# Designing a minibinder against SsrA-binding protein

The binder covers a patch of bacterial SsrA-binding protein where loops meet strands and helices, and where hydrophobic side chains lie among lysines. All structures and binding outcomes here are computed, and none has been measured.

Target sequence: MIIARNKKAHLEYEFLEKFEAGIVLQGQEIKAIRHGRISLASTFCRIQNNEAFVLNMHIGSTDEPERTRKLLLHKNEIKSLIGKTQQKGLTLVPLALYIKKGKAKLEIALVRGKKIYDHRETLKKRDLKRQSERELKE

Starting 72-residue binder: SPPPYFYFFFDDDPEIYEQMKEEFMKLVKKYPEAKKLYELMLKIAKKKGIDLKGEVSPDVFENIFDEALEAQ

Backbone model:
């Protein structure tokens, strides 16, 4: 059962790899999640000291709504993500939070910004327009 | 109201299960309520002939955890 989605992620990012993570929660947080009091807006993930974390994730009706929370991933996934998240233009973001067999899970993705690609297409269209305008003036 | 630090579930994935156990044991070391819960889990496991500190399936561990919670 999907509780929350990062709706804007598919507009902003190209998805390169996806992972399913466990998440370490407090009792008040799982209650709030089950009532849909969660937002993935502006949420991101980081790897630090061989551990994964989700940051800026808001869970309402709790003592610390935006506390940093530990994610649980396989060791080989952590090792892979350390190298890849150090590459320019790559970041790790959550896509969805869901309940699977009574357990909270977070789908996360290694992503690249779509805005760089869209910017190139915008510049290409601008250049073609400028060239067409010059030809007409002659 | 329930204590804020005692939401755990024990995943069928062996590696994630071990990580969840490690996080639970960190709370046992830090909080007296978690230590009491773990000590009760050890007693329940012993009565069932289970070595909780040994190789125990996620389902068995979770059942002992749930039984200990209900007994408090």
């Amino acid at each position: 059962m999907i509780i929350a989605r990062n709706k804007k992620a598919h507009l902003e990012y190209e998805f390169l790899e996806k992972f399913e993570a466990g998440i370490v929660l407090q009792g008040q947080e799982i209650k709030a999640i089950r009532h849909g009091r969660i937002s993935l807006a502006s949420t991101f993930c980081r790897i630090q000291n061989n551990e994964a974390f989700v940051l800026n994730m808001h869970i309402g009706s709790t003592d610390e709504p935006e506390r940093t929370r530990k994610l649980l991933l396989h060791k080989n996934e952590i090792k892979s993500l350390i190298g890849k998240t150090q590459q320019k233009g790559l970041t790790l973001v959550p896509l969805a939070l869901y309940i699977k067999k009574g357990k909270a899970k977070l789908e996360i993705a290694l992503v690249r910004g779509k805005k760089i690609y869209d910017h190139r297409e915008t510049l290409k269209k601008r250049d073609l327009k400028r060239q067409s305008e010059r030809e007409l003036k002659e | 109201s329930p204590p804020p630090y005692f939401y755990f579930f024990f995943d069928d994935d062996p590696e994630i299960y071990e990580q969840m156990k490690e996080e639970f044991m960190k709370l046992v070391k830090k909080y007296p309520e978690a230590k009491k819960l773990y000590e009760l889990m050890l007693k329940i496991a012993k009565k069932k002939g289970i070595d909780l500190k040994g190789e125990v399936s996620p389902d068995v561990f979770e059942n002992i955890f749930d039984e200990a919670l209900e007994a408090q």

Every change is to the binder, and the residues it contacts are the target's.

## Design 1

Binder Asp13, in a loop, packs against and hydrogen-bonds to target His74, while Asp59 and Ile64 in helix 3 make no lasting contact. Does the p.Asp13Asn, p.Asp59Val, p.Ile64Leu variant show enhanced affinity over the starting design?

Prediction: No, greatly diminished. No reliable pose emerges. The histidine may prefer a charged partner, though the helix changes could also disturb the fold.

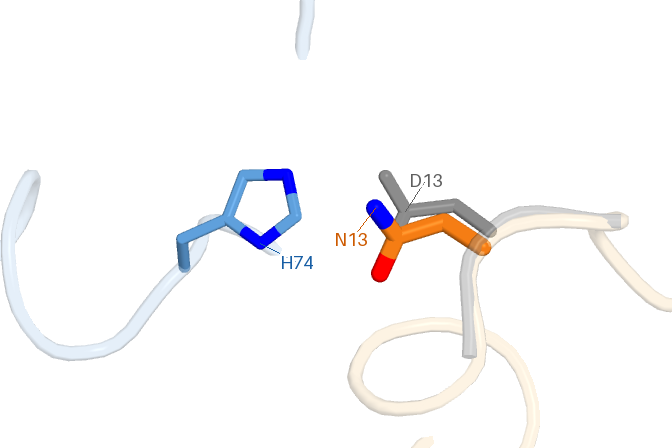
Close-up of p.Asp13Asn by target His74, with the old side chain gray, the new one orange and target residues blue. Only one of the repeated predictions is pictured each time, with dashes for its possible hydrogen bonds; some don't hold up in repeat predictions, and the text doesn't count them.

## Design 2

Binder loop residue Asp11 forms a salt bridge with target Lys105. Gln19, in helix 1, rests on Leu72 and hydrogen-bonds to the Leu73 backbone. Do p.Asp11Trp and p.Gln19Glu tend to improve or spoil binding?

Prediction: They tend to spoil it badly, leaving the placement uncertain. Tryptophan cannot form a salt bridge, and glutamate lacks glutamine's hydrogen-bond donor, so either could be responsible.

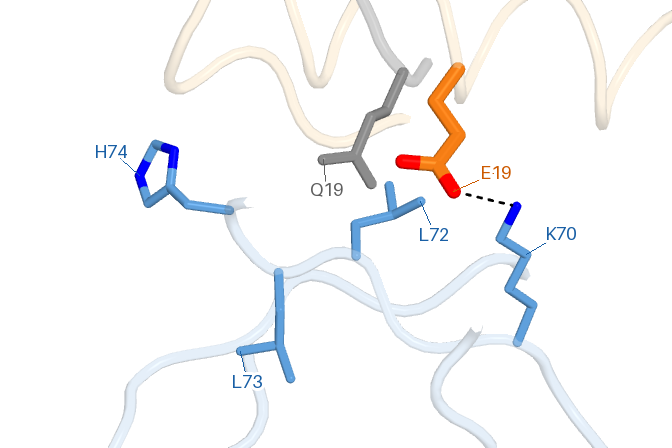
The p.Gln19Glu change beside target Lys70, Leu72, Leu73 and His74.

## Design 3

Along binder helix 1, Ile16, Gln19 and Met20 all lean on target Leu72, and the first two also reach Leu73. Would the p.Ile16Leu, p.Gln19Glu, p.Met20Leu variant bind more weakly or more strongly than the best design so far?

Prediction: Much more weakly, most likely. There is no dependable pose. Both leucines preserve hydrophobicity but alter shape, and glutamate may bring an unwelcome charge against Leu72.

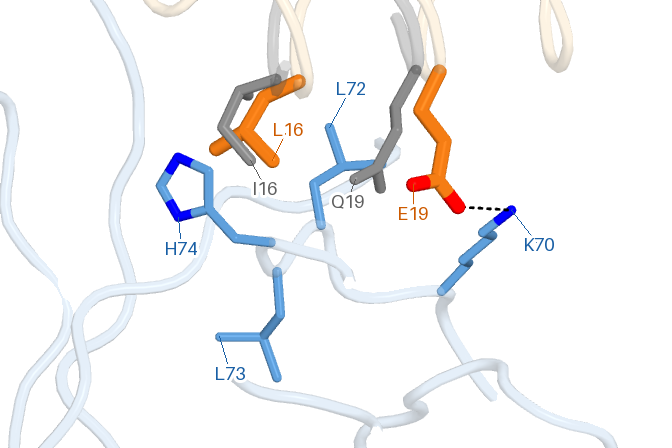
The p.Ile16Leu and p.Gln19Glu changes with target Lys70, Leu72, Leu73 and His74.

## Design 4

Binder Asp13 bonds to target His74 and Gln19 to the Leu73 backbone, whereas Lys43 in helix 2 has no steady partner. Might the p.Asp13Asn, p.Gln19Phe, p.Lys43Glu variant be expected to bind more poorly?

Prediction: Yes, far poorer binding is expected, with no trustworthy pose. Phenylalanine's ring cannot replace glutamine's hydrogen bond, although the loss of Asp13's charge is another candidate.

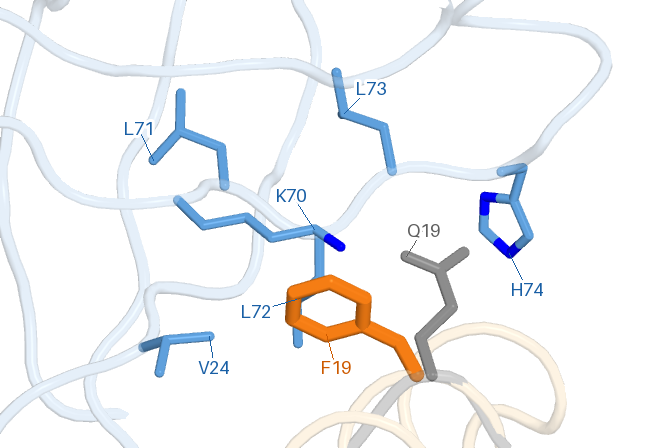
The p.Gln19Phe variant laid onto the earlier design's pose, with target Val24 and Lys70 through His74.

## Design 5

In the binder loop, Phe9 lies against target Lys103 and Asp12 grazes Lys101. Glu15, in helix 1, contacts His74 and Lys75, bonding to the latter's backbone. Does the p.Phe9Tyr, p.Asp12Gly, p.Glu15Gln variant show enhanced affinity?

Prediction: No, diminished. Tyr9 stays on Lys103 and adds hydrogen bonds to the backbone of target Ile23 and Ala104. Gln15 keeps His74 and the backbone bond but stops packing on Lys75, and Gly12 only brushes Lys103. The new bonds do not bring a net gain, perhaps because glycine loosens the loop and removes a charge near lysines.

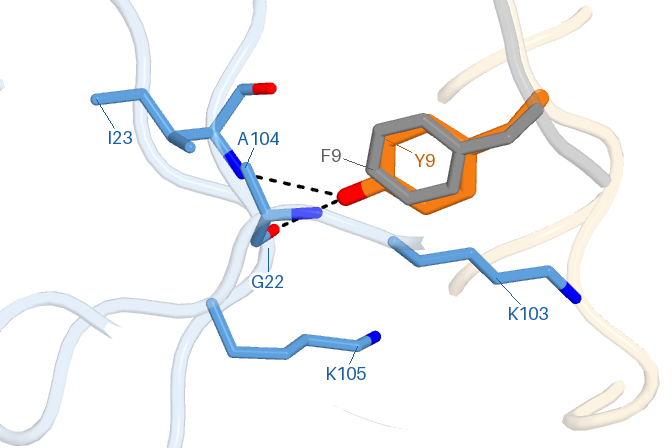
The p.Phe9Tyr change among target Gly22, Ile23, Lys103, Ala104 and Lys105.

## Design 6

Binder Pro2 has no regular contact, Phe9 packs against target Lys103, and Glu23 in helix 1 touches Val24 and pairs with Lys70. Do p.Pro2Arg, p.Phe9Asn and p.Glu23Gln tend to improve or spoil binding?

Prediction: They tend to spoil it severely, and no clear pose remains. Small, polar asparagine may be a poor substitute for a ring lying along lysine's hydrocarbon stem, but its effect is not isolated.

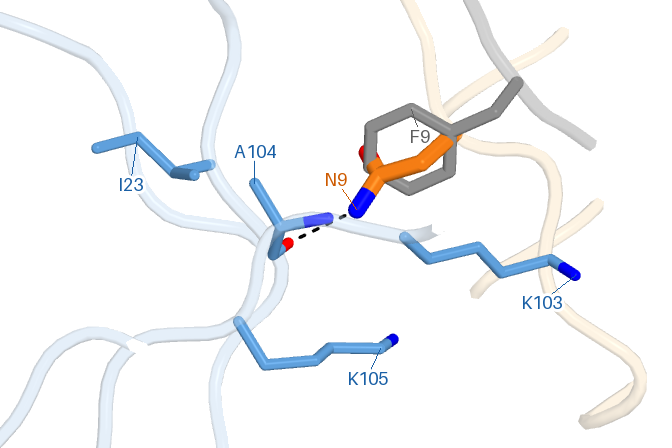
The p.Phe9Asn change near target Ile23, Lys103, Ala104 and Lys105.

## Design 7

Binder loop residues Tyr5 and Asp12 only skim target Gln26 and Lys101, respectively. Would the p.Tyr5Phe, p.Asp12Gly variant bind more weakly or more strongly?

Prediction: More weakly, most likely. Its placement is uncertain, and such light contacts hardly explain the loss. Gly12 is shared with design 5, which suggests that aspartate's charge or more restrained backbone is useful.

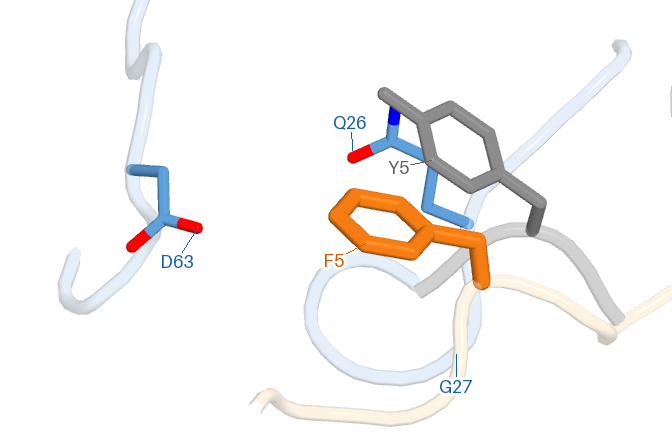
The p.Tyr5Phe change with target Gln26, Gly27 and Asp63.

## Design 8

Binder Gln19 contacts target Leu72 and the Leu73 backbone, while Lys21 in the same helix makes no sustained contact. Might the p.Gln19Glu, p.Lys21Gln variant be expected to bind more poorly?

Prediction: Yes, much poorer binding is expected, without a credible pose. With the other change outside the interface, this points more directly at position 19. If glutamine donates its hydrogen bond to a backbone carbonyl, charged glutamate cannot stand in.

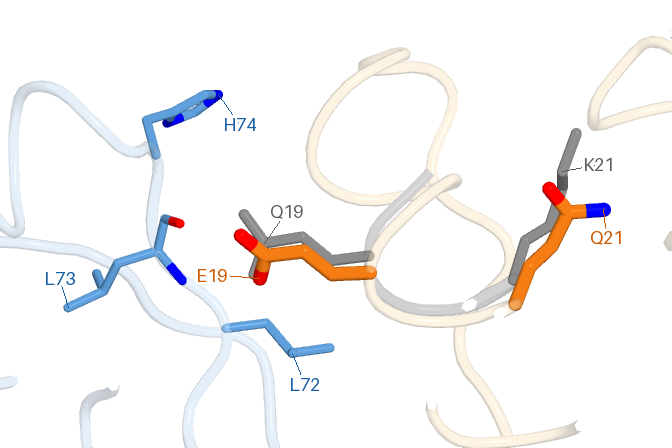
The p.Gln19Glu and p.Lys21Gln changes, shown with target Leu72, Leu73 and His74.

## Design 9

Binder Tyr5 grazes target Gln26, and Glu15 lies against His74 and Lys75, bonding to the Lys75 backbone. Does the p.Tyr5His, p.Glu15Asp variant show enhanced affinity?

Prediction: No, diminished. His5 settles on Gly27 with a hydrogen bond between backbones, while Asp15 retains only His74. Aspartate has glutamate's charge but is one carbon shorter, so reach may be what matters here.

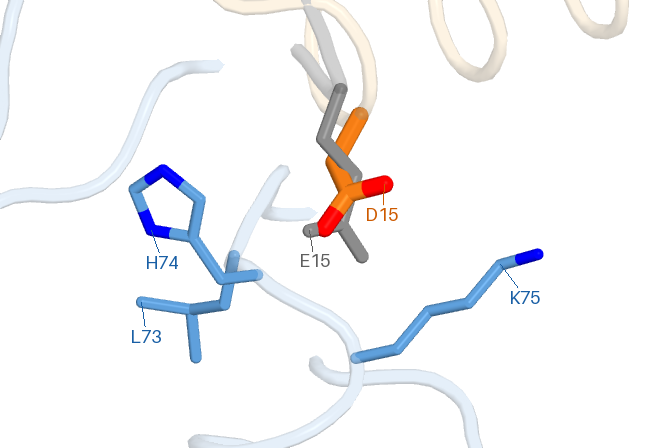
The p.Glu15Asp change next to target Leu73, His74 and Lys75.

## Design 10

Binder Asp11 pairs with target Lys105, and Glu23 pairs with Lys70 while touching Val24. Do p.Asp11Glu and p.Glu23Tyr tend to improve or spoil binding?

Prediction: They tend to spoil it greatly, and the pose is unresolved. The salt bridge at position 11 may depend on aspartate's short length, or tyrosine may be too bulky at 23.

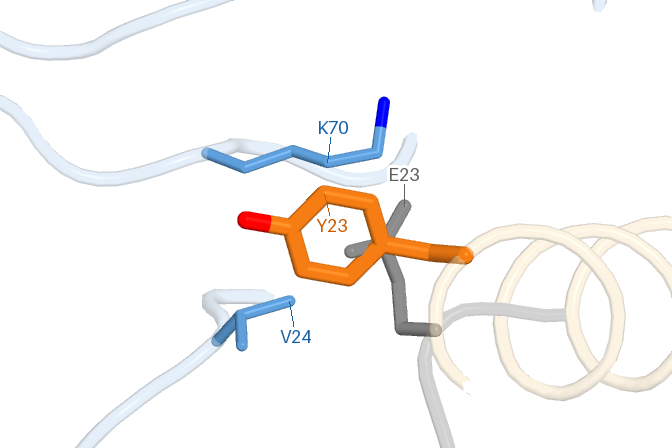
The p.Glu23Tyr change beside target Val24 and Lys70.

## Design 11

Binder Asp13 hydrogen-bonds to target His74, and Lys47 in helix 2 has no stable contact. Would the p.Asp13Asn, p.Lys47Glu variant bind more weakly or more strongly?

Prediction: Far more weakly, most likely, with no convincing pose. Asn13 has now accompanied large losses in different combinations. Since asparagine nearly matches aspartate in shape, the carboxylate is probably what suits His74.

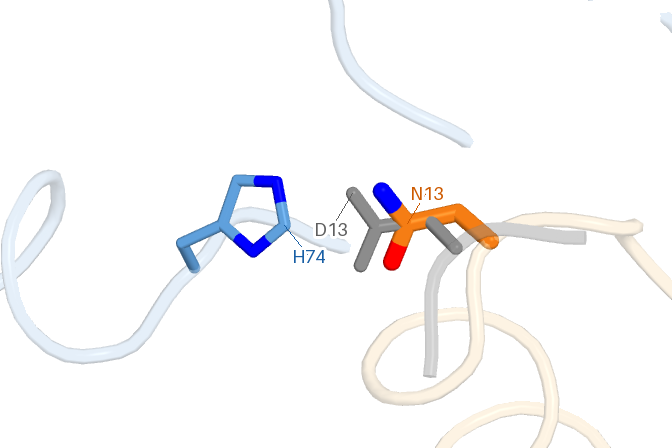
The p.Asp13Asn change facing target His74.

## Design 12

Binder Phe9 rests on target Lys103, Asp13 on His74, and Ile16 on Leu72 and Leu73. Might the p.Phe9Leu, p.Asp13Trp, p.Ile16Gln variant be expected to bind more poorly?

Prediction: Yes, far poorer binding is expected. The binder cannot be placed reliably. It gives up a ring, a carboxylate and a hydrophobic side chain together, and any of these could matter.

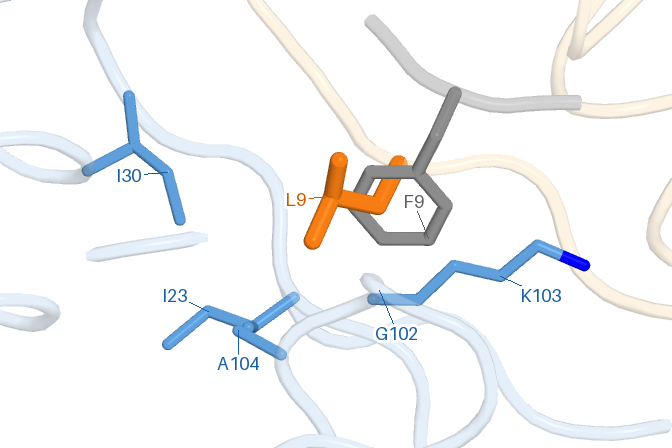
The p.Phe9Leu change amid target Ile23, Ile30, Gly102, Lys103 and Ala104.

## Design 13

Binder loop residue Tyr7 lies against target Leu25, Gln26 and Ile30 and hydrogen-bonds to the Gly102 backbone. Phe10 skims Lys103, and Glu15 engages His74 and Lys75. Does the p.Tyr7Phe, p.Phe10Tyr, p.Glu15Phe variant show enhanced affinity?

Prediction: No, sharply diminished, and no firm pose is found. Phenylalanine removes side-chain hydrogen bonding at both 7 and 15, a plausible cost at either site.

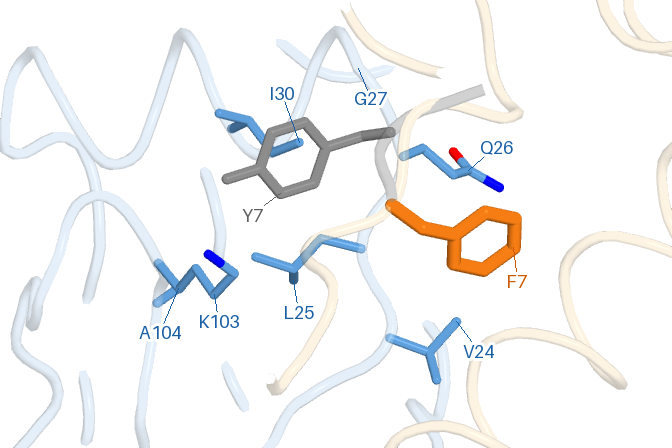
The p.Tyr7Phe change with target Val24 through Gly27, Ile30, Lys103 and Ala104.

## Design 14

Binder Ile16 and Gln19 both contact target Leu72 and Leu73. Do p.Ile16Leu and p.Gln19Tyr tend to improve or spoil binding?

Prediction: They tend to spoil it badly, leaving the pose in doubt. Tyrosine can donate a hydrogen bond, but its long, rigid side chain probably cannot put it where glutamine does. Leucine's different branching may add to the mismatch.

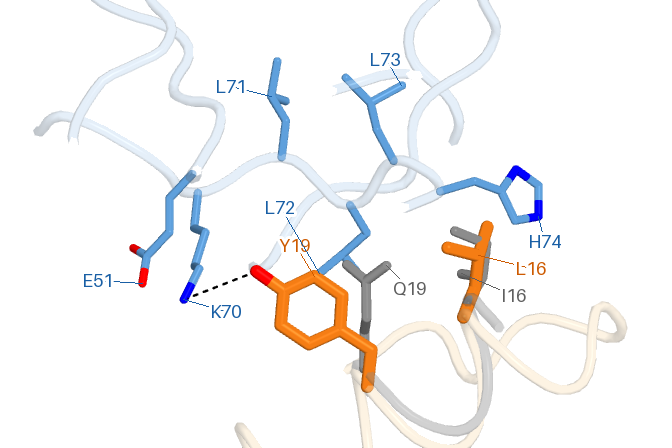
The p.Gln19Tyr and p.Ile16Leu changes with target Glu51 and Lys70 through His74.

## Design 15

Binder Tyr5 and Phe10 lightly touch target Gln26 and Lys103, respectively, and Glu23 contacts Val24 and forms a salt bridge with Lys70. Would the p.Tyr5Phe, p.Phe10Trp, p.Glu23Ile variant bind more weakly or more strongly?

Prediction: More strongly, most likely, and all three changes carry forward in the new best design so far. The new side chains make only glancing contacts: Phe5 with Gln26 and Gly27, Trp10 with Lys103, and binder Ile23 with Val24 and Leu72.

Elsewhere, Glu15 gains a hydrogen bond to His74 and Ile16 packs against that histidine, while Glu15 no longer packs on Lys75, nor Met20 on Leu72. Binder Lys26 is also no longer close to the like-charged target Lys70. Helix 1 may sit more comfortably, though no single change can take the credit. The Lys70 salt bridge appears dispensable.

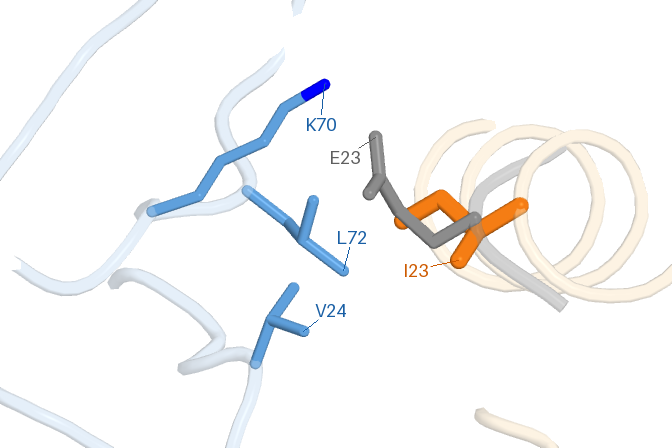
The p.Glu23Ile change near target Val24, Lys70 and Leu72.

## Design 16

In the best design so far, binder loop residue Phe6 rests on target Val24 and Gln26, and Glu15 packs against and bonds to His74. Might the p.Phe6Leu, p.Glu15Gln variant be expected to bind more poorly?

Prediction: No; it should bind better, and both changes are kept. Leu6 contacts just Val24. Gln15 stays against His74 and hydrogen-bonds to the Lys75 backbone, while Ile16 leaves His74. A compact hydrophobic group may suit Val24, and glutamine preserves the reach that aspartate lacked. Gln15 also appeared in the weaker design 5, so it does not guarantee a gain.

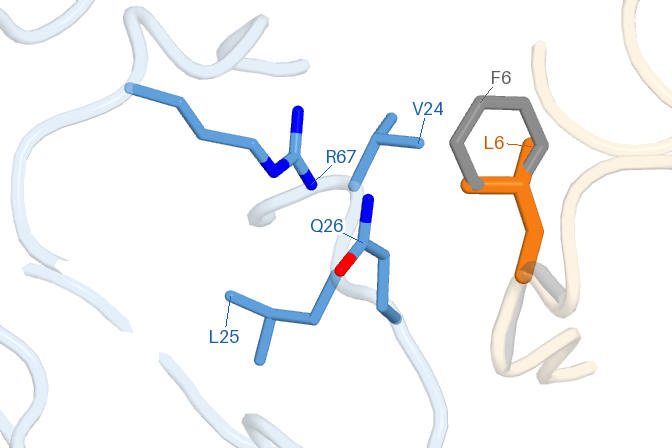
The p.Phe6Leu change with target Val24, Leu25, Gln26 and Arg67.

## Design 17

Binder Tyr7 now packs against target Ile30 and shares a backbone hydrogen bond with Leu25, while Ile16 sits on Leu72 and Leu73. Does the p.Tyr7Gln, p.Ile16Leu variant show enhanced affinity over the best design so far?

Prediction: No, greatly diminished, with no reliable pose, so neither change is kept. Glutamine could still make the backbone bond but lacks a ring to cover Ile30. Leu16, present in earlier large losses, is also a suspect.

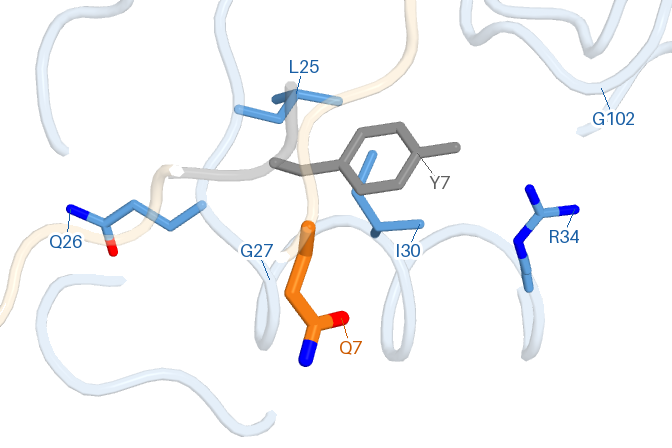
The p.Tyr7Gln change among target Leu25, Gln26, Gly27, Ile30, Arg34 and Gly102.

## What does this target want from a binder?

Design 16 is the best overall, combining p.Tyr5Phe, p.Phe6Leu, p.Phe10Trp, p.Glu15Gln and p.Glu23Ile. It is predicted to bind far better than the starting design, with a confidently modelled interface.

Final binder: SPPPFLYFFWDDDPQIYEQMKEIFMKLVKKYPEAKKLYELMLKIAKKKGIDLKGEVSPDVFENIFDEALEAQ

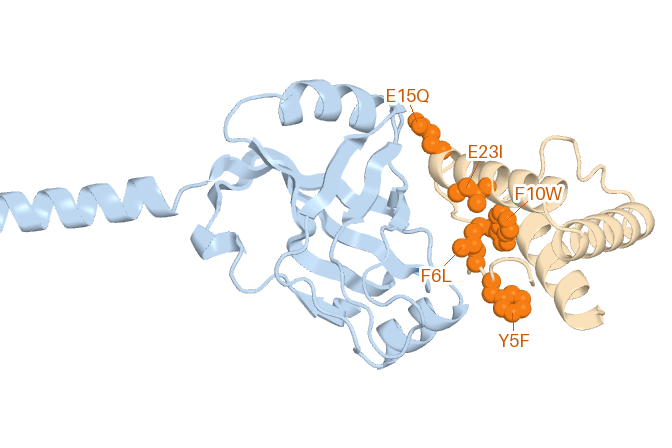
The whole final complex, with the target pale blue, the binder pale orange and side chains that differ from the start as orange spheres.

The predictions favor a binder loop that begins with hydrophobic contacts and backbone pairing. Phe5 and Tyr7 bond through their backbones to target Gly27 and Leu25, while Leu6 covers Val24, Tyr7 covers Ile30 and Phe9 lies along Lys103. The loop then turns acidic: Asp11 and Asp12 form salt bridges with Lys105 and Lys101, and Asp13 bonds to His74.

In binder helix 1, they favor glutamines at 15 and 19, long enough to hydrogen-bond to the backbone of target Lys75 and Leu73, with Ile16 against Leu72 and Leu73. Position 23 needs no charge.

They disfavor replacing the loop aspartates, removing the rings at 7 and 9, shortening residue 15, swapping Ile16 even for leucine, or putting an acid or a ring at 19. Because changes always came in combination, these preferences are inferences, best supported for Asp13 and Gln19.